# Tuning a nanobody against a Rickettsia acetyltransferase

The target is an acetyltransferase family protein from Rickettsia.

Target sequence: MQPIFTFRVVNFTEKNLSILIADSIGNPTTEKISQVLESYKNTKLHLIGCFIEENLIGIIGIEVLSIQAIIRHISVLKTFRSQGIGKQLILYIISHFTLKKITAETDDSAVNFYRALGFNCEIFEGKYNQRYNCTLHLQ

Starting nanobody, numbered sequentially along the chain: QVQLAESGGGLVQPGGSLRLSCSASGGSSLFLIMGWYRQAPGKQRELVASISQLDFDKTNYADSVKGRFTISRDNVEKRVYLEMNNLKPEDTAVYYCNAKLRRSSYWGQGTQVTVSS

In silico complex, binder last:
């Protein structure tokens, strides 16, 4: 029997939120985490969570610009990875926003996750490592 | 443009089995729901089975086919299957593949299934 996961807008007081934000950004500091959380008060940014038994275990943060969305943050607690939660977070975005295009910037560790979902990923040299600009066109 | 193609229909005796297949072409669409509908002569098209990617491939079946039919999906080959066992004359219909993305719905051309002694 598969566990019951639920998806909804994240309350900023949720346990695990700081850990999940930290996992989704480079070189996390307390100040950076606070700045990210503050940015989600902007009406263009949306923070969606995946929950099991009301415990937050994964997040996706997007910026919506008309019919396009940019994935700004995505992470799943280590113990819940490889269970399709990242895919479900993206599918939730697709089902709840009217989008023709979704983009994400990522690295070697996550690029194959996006490719498996049908994103076209183009490599470029980033400040610290190779990066990828991944694009999914929706019909 | 997304196109759906069904195969596997035919004439079978009561109690027999068929496997329907549906392939999607014309893009790498990330469909939210895929499924099978059927339409018998003089009746409205009805849902037979669906599989939802939004809920970890959760399946749904019409009461009349539960326990006899199984829907499945092959992500690698972008196919949806309907395994039909213990077929009955009342299963006779044109079976249609359907794929949904938020507000868009795509249909195949249909494949005839006839259950007759």

All structures and binding effects here are computed predictions, not laboratory measurements.

## CDR1 and the target's C-terminal end

What happens if binder Gly27, which grazes target Gln139, changes to Arg?

Prediction: Predicted binding is essentially unchanged, so the starting design remains the parent. Arg27 hydrogen-bonds to and rests against target His137, but binder Leu101 loses its contact with target Gln139. The gain and loss may cancel.

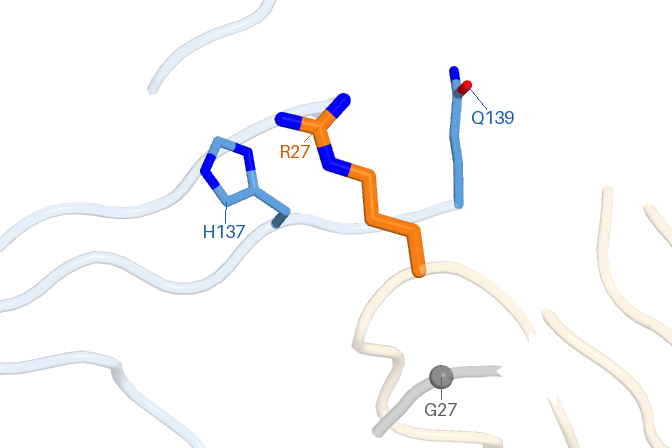
Gly27 to Arg near target His137 and Gln139, with the old side chain gray, the new one orange and target residues blue. These views use one predicted model apiece and draw its polar contacts as dashes; only those that persist from model to model count as bonds in the text.

## The loops around target Gln88 and Ser95

Can the binder take Leu32 to Ser, Phe56 to Asn and Leu101 to Gln? Leu32 lies against target Ser95, Phe56 against target Phe5, Gly84 and Gln88, and Leu101 against target Gln139.

Prediction: The mutant badly underperforms in silico, with no reliable binding pose. Replacing these hydrophobic side chains with polar ones probably removes too much packing.

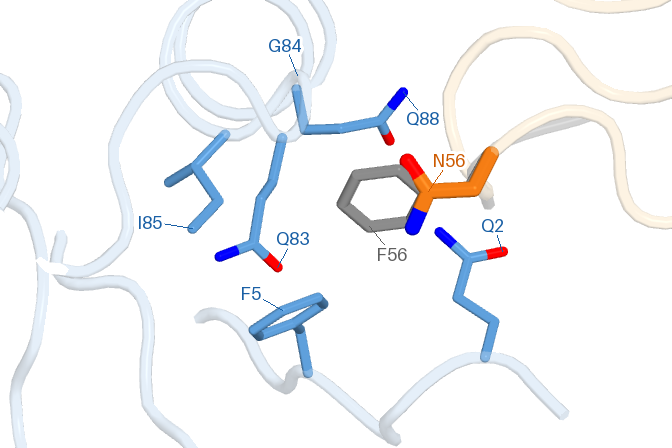
Phe56 to Asn, overlaid on the parent's pose, near target Phe5, Gly84 and Gln88.

What about Ser28 to Arg, Asp55 to Thr and Phe56 to Gln? Ser28 has no stable partner, Asp55 brushes target Gln88, and Phe56 covers the patch by target Phe5.

Prediction: Predicted binding is much weaker, and the placement is uncertain. Losing the aromatic ring may matter, though either accompanying mutation could contribute.

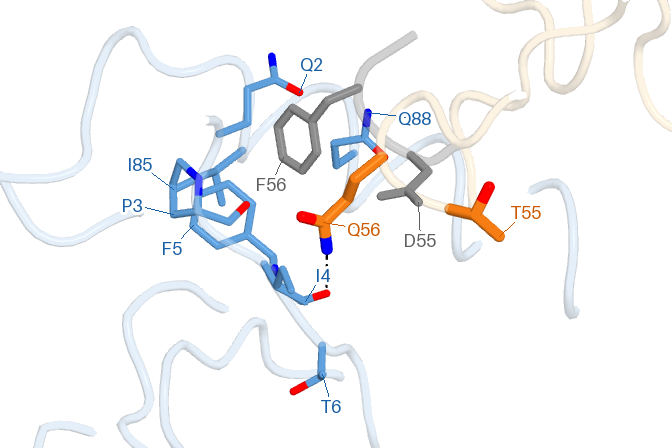
Phe56 to Gln and Asp55 to Thr near target Phe5, Ile85 and Gln88.

How does the binder respond to Phe31 to Tyr, Asp55 to Asn and Arg102 to Gln? Phe31 makes no lasting contact, Asp55 skims target Gln88, and Arg102 hydrogen-bonds to the backbone of target Ser95.

Prediction: The combination is expected to enhance affinity and becomes the parent. Gln102 hydrogen-bonds to the backbone of target Ile94 and Phe97 and packs against Ile94, while Asn55's backbone bonds to target Gln88. Tyr31 stays unengaged, and Leu101 leaves target Gln139. Glutamine's amide may suit the exposed backbone where the target helix ends, but no mutation is tested alone.

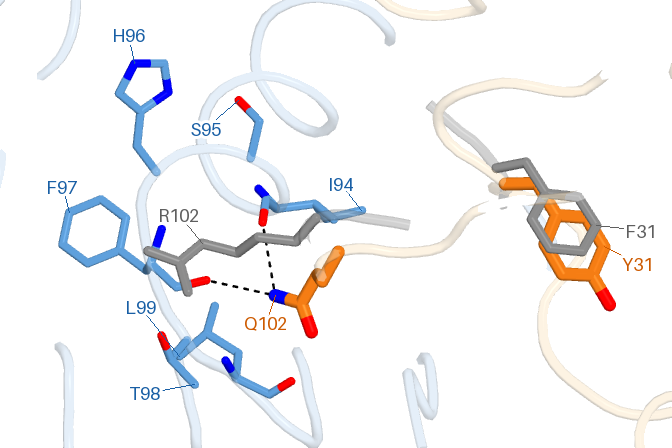
Arg102 to Gln and Phe31 to Tyr, with target Ile94, Ser95 and Phe97.

What follows from Ser28 to Gly, Ser29 to Asn and Phe56 to Tyr? In this parent, Ser28 lightly touches target Leu136, His137 and Leu138, Ser29 hydrogen-bonds to the backbone of target Leu117, and Phe56 still sits by target Phe5.

Prediction: This mutant is expected to reduce affinity sharply, and no convincing complex forms. Tyrosine keeps the ring, so a loosened or reshaped CDR1 is a plausible cause.

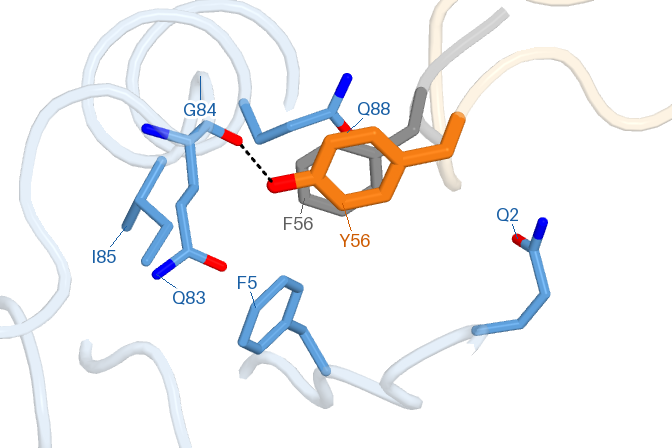
Phe56 to Tyr near target Phe5, Gln83 and Gln88.

Now consider Ser28 to Thr, Leu54 to Phe and Phe56 to Gly. Ser28 skirts the target's C-terminal residues, Leu54 rests on target Leu91, and Phe56 on target Phe5, Gly84 and Gln88. How does this mutant fare?

Prediction: It falls far below the parent in silico, without a dependable pose. Glycine leaves nothing to fill the ring's place, and Phe54 may crowd the target helix.

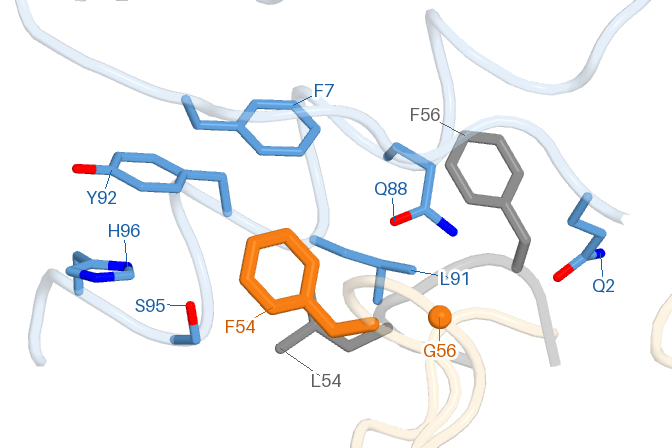
Leu54 to Phe and Phe56 to Gly near target Gln88, Leu91 and Tyr92.

What do Ser28 to Thr, Asn55 to Pro and Gln102 to Arg do together? Ser28's contacts are marginal, Asn55's backbone bonds to target Gln88, and Gln102 bonds to the backbone of target Ile94 and Phe97.

Prediction: Predicted binding is far weaker, with no settled pose. Proline lacks a backbone NH and restricts loop shape, which may disrupt CDR2. Arg102 is tolerated in the starting design, so it seems unlikely to explain everything.

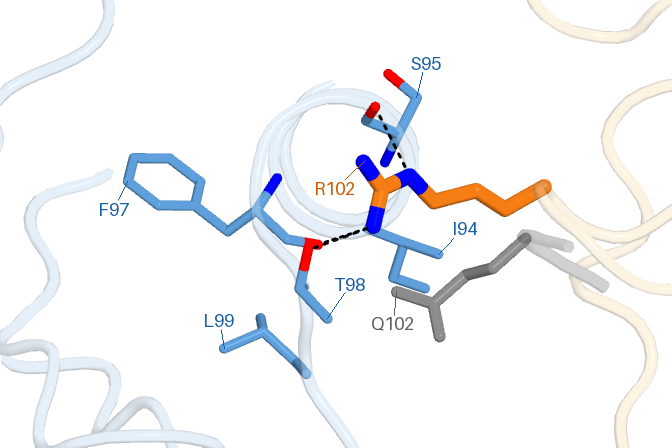
Gln102 to Arg near target Ile94, Ser95 and Phe97.

And Ser29 to Val, Asn55 to Leu and Phe56 to Asp? The original residues bond to target Leu117's backbone, bond to target Gln88, and pack by target Phe5, respectively.

Prediction: A large loss of affinity is expected, and the docking is unreliable. Aspartate puts a charge on a partly hydrophobic patch, one possible cause among these mutations.

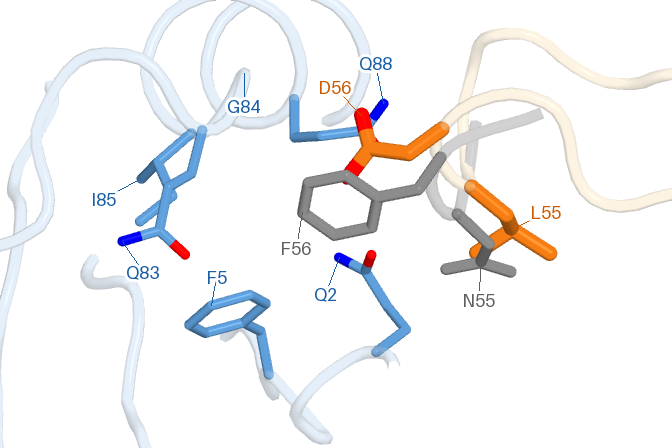
Phe56 to Asp and Asn55 to Leu, overlaid on the parent's pose, near target Phe5 and Gln88.

What does Gln53 to Asn do alone? Gln53 packs against and hydrogen-bonds to target Lys87, and its backbone bonds to target Gln88.

Prediction: The mutant underperforms in silico. Asn53 keeps the backbone bond and touches target Leu91, but apparently cannot reach Lys87. That loss seems costly in this parent, even though binder Arg73 no longer sits near the like charge of target Lys87.

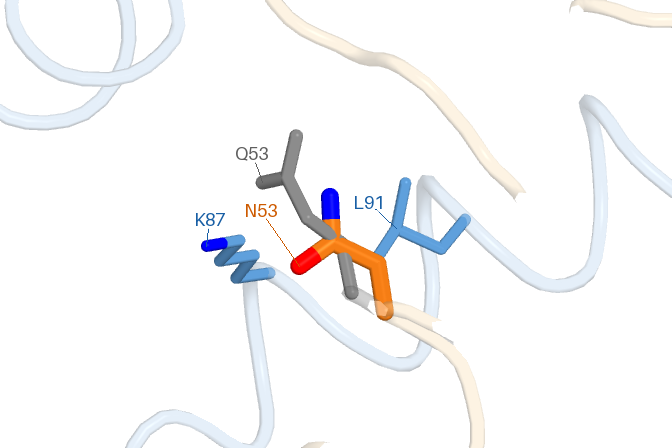
Gln53 to Asn near target Lys87 and Leu91.

## CDR1, CDR2 and the target's hydrophobic surface

What comes of Ser28 to Leu, Ser29 to Phe and Phe56 to Tyr? Ser28 grazes target Leu136 through Leu138, Ser29 bonds to target Leu117's backbone, and Phe56 packs on target Phe5, Gly84 and Gln88.

Prediction: Predicted binding is stronger, and this mutant becomes the parent. Leu28 packs against target Leu138, while Phe29 has no steady partner. Tyr56 still packs on target Phe5 and Gln88 and adds a hydrogen bond to the backbone of target Gln83.

CDR1 also appears to rearrange. Binder Leu30 gives up target Leu91 and Ile94, and binder Leu32 gives up Ile94. Tyr31 now packs on both and bonds to target Leu117's backbone. Since Tyr56 also appears in a much weaker mutant, the residues at 28 and 29 probably make the difference between the two.

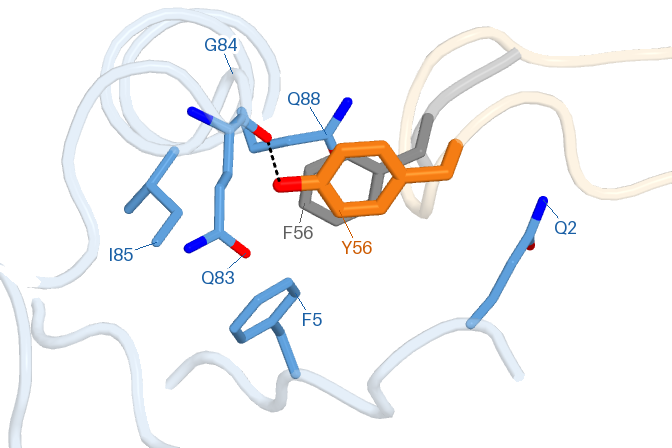
Phe56 to Tyr beside target Phe5, Gln83 and Gln88.

## The far end of CDR2

Does Lys58 to Thr matter, given that Lys58 has no stable target contact?

Prediction: The mutant outperforms in silico and is carried forward. Thr58 makes no steady contact either, but Tyr56's backbone now bonds to target Gln88. Binder Gln102 and Arg103 pack against target Thr98, with Gln102 no longer packing on target Ile94. The effect looks indirect, perhaps through loop shape or reduced positive charge.

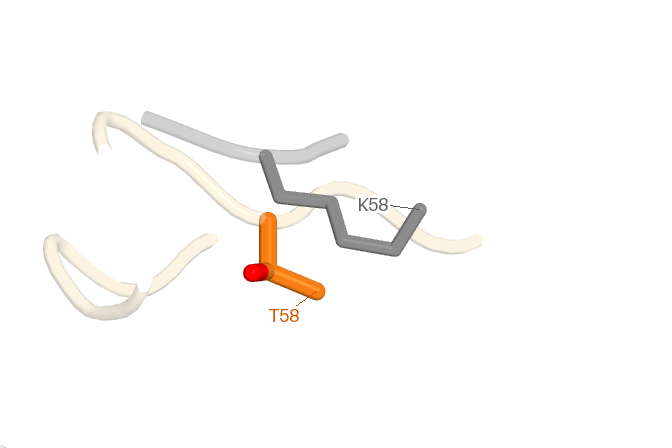
Lys58 to Thr, with no target residue close enough to draw.

What about Asp57 to Gly, at another position without a lasting target contact?

Prediction: Expected affinity stays about level, and the parent is kept. Gly57 remains unengaged, and Gln53 loses its hydrogen bond to target Lys87 at no evident cost.

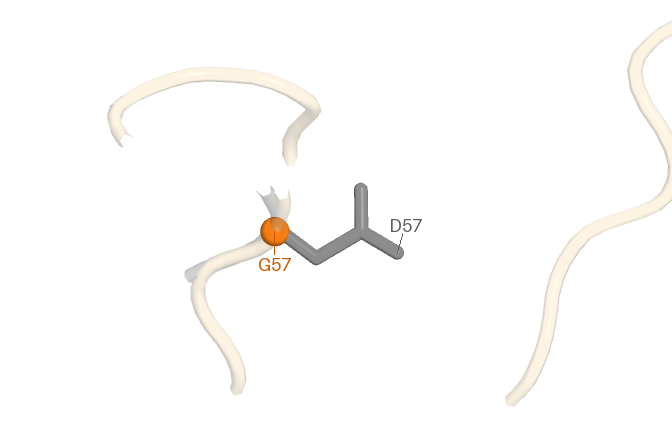
Asp57 to Gly, with no target residue near enough to show.

## The target helix and its neighboring loops

How do Leu28 to Trp, Tyr31 to Phe and Leu54 to Ile fare? Leu28 contacts target Leu138, and Leu54 contacts target Leu91 and Tyr92. Tyr31 packs on target Leu91, Ile94 and Leu136 and bonds to target Leu117's backbone.

Prediction: Predicted binding is much weaker, with no trustworthy pose. Phenylalanine lacks the hydroxyl that probably anchors Tyr31. Bulky tryptophan or β-branched isoleucine could also spoil the fit.

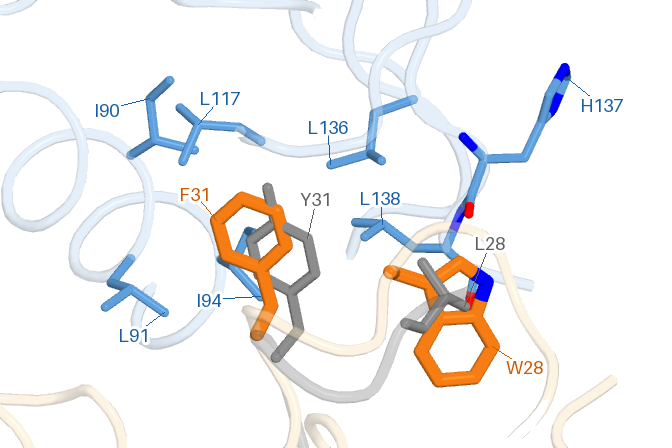
Tyr31 to Phe and Leu28 to Trp near target Leu91, Ile94, Leu117 and Leu138.

What is the effect of Gln53 to Ser, Gln102 to Thr and Arg103 to Asn? Gln53 bonds to target Lys87 and Gln88. Gln102 bonds to the backbone of target Ile94, Phe97 and Leu99 and packs on target Thr98 and Leu99, while Arg103 leans on Thr98.

Prediction: These mutations are expected to reduce affinity greatly, leaving the pose unresolved. Threonine is probably too short to reproduce Gln102's bonds, although its role is not isolated.

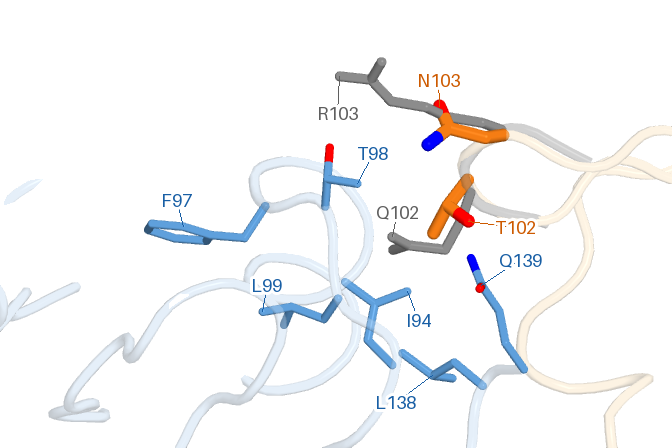
Gln102 to Thr and Arg103 to Asn, overlaid on the parent's pose, near target Ile94, Phe97, Thr98 and Leu99.

What if Gln53 to Asn, Asp57 to Gly and Ser105 to Asp come together? Of the original residues, only Gln53 steadily engages the target, at Lys87 and Gln88.

Prediction: Predicted binding is stronger, making this the parent. Asn53 keeps only the backbone bond to target Gln88, Gly57 and Asp105 have no steady contacts, and Arg103 leaves target Thr98. The contacts do not explain the gain. Asn53 alone scores worse in an earlier parent and Gly57 alone is neutral, so context or Asp105 may be responsible.

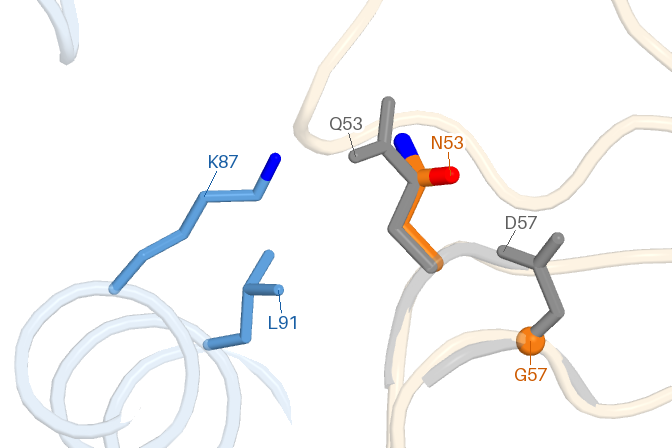
Gln53 to Asn and Asp57 to Gly, with target Lys87 and Leu91.

What happens with Asn55 to Thr, where Asn55's backbone bonds to target Gln88?

Prediction: This single mutation badly underperforms in silico, and no credible pose remains. The side chain may matter by shaping the loop. Asparagine and the original aspartate tolerate turn geometries that threonine, proline and leucine adopt less readily.

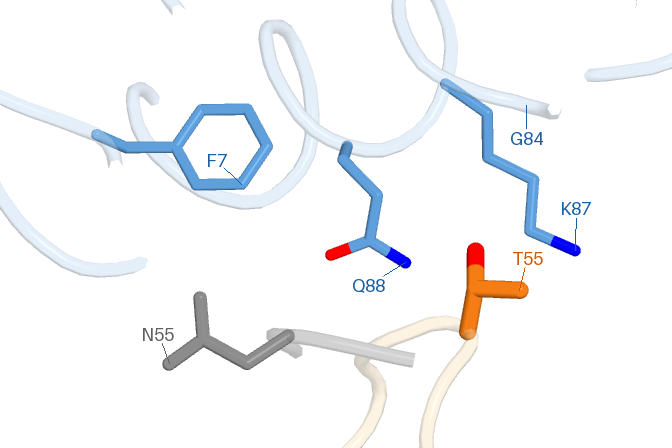
Asn55 to Thr, overlaid on the parent's pose, near target Gly84, Lys87 and Gln88.

## What this target wants

The best design is the parent that gains Asn53, Gly57 and Asp105. It also carries Leu28, Phe29, Tyr31, Asn55, Tyr56, Thr58 and Gln102. Its interface is confidently modelled, and its predicted binding is far stronger than the starting design's.

Final sequence: QVQLAESGGGLVQPGGSLRLSCSASGGLFLYLIMGWYRQAPGKQRELVASISNLNYGTTNYADSVKGRFTISRDNVEKRVYLEMNNLKPEDTAVYYCNAKLQRSDYWGQGTQVTVSS

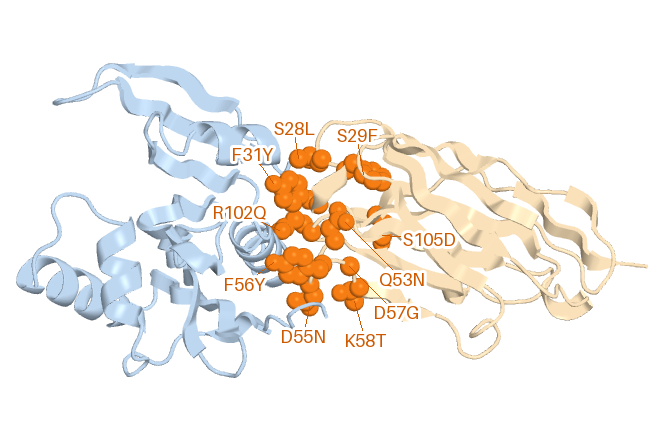
The final complex, with the target pale blue, the binder pale orange and side chains that differ from the start as orange spheres.

The predictions favor hydrophobic coverage secured by hydrogen bonds to the target's backbone. Binder Tyr31 supplies both, covering target Leu91, Ile94 and Leu136 while bonding to Leu117. Tyr56 does likewise, packing on target Phe5, Gly84 and Gln88 while bonding to Gln83. Binder leucines complete the surface, with 28 and 101 on target Leu138, 30 on target Lys87 and Leu117, and 54 on target Leu91.

Among polar residues, the predictions favor Gln102, whose amide can reach the backbone of target Ile94, Phe97 and Leu99. They also favor a CDR2 that presents the backbone of 53, 55 and 56 to target Gln88, supported by Asn55 and Thr58. Whether Gln or Asn suits position 53 depends on context.

The clearest thing to avoid is threonine at 55. Losing the ring at 56, the hydroxyl at 31 or the reach of Gln102 also looks risky, though those changes are only tested alongside others.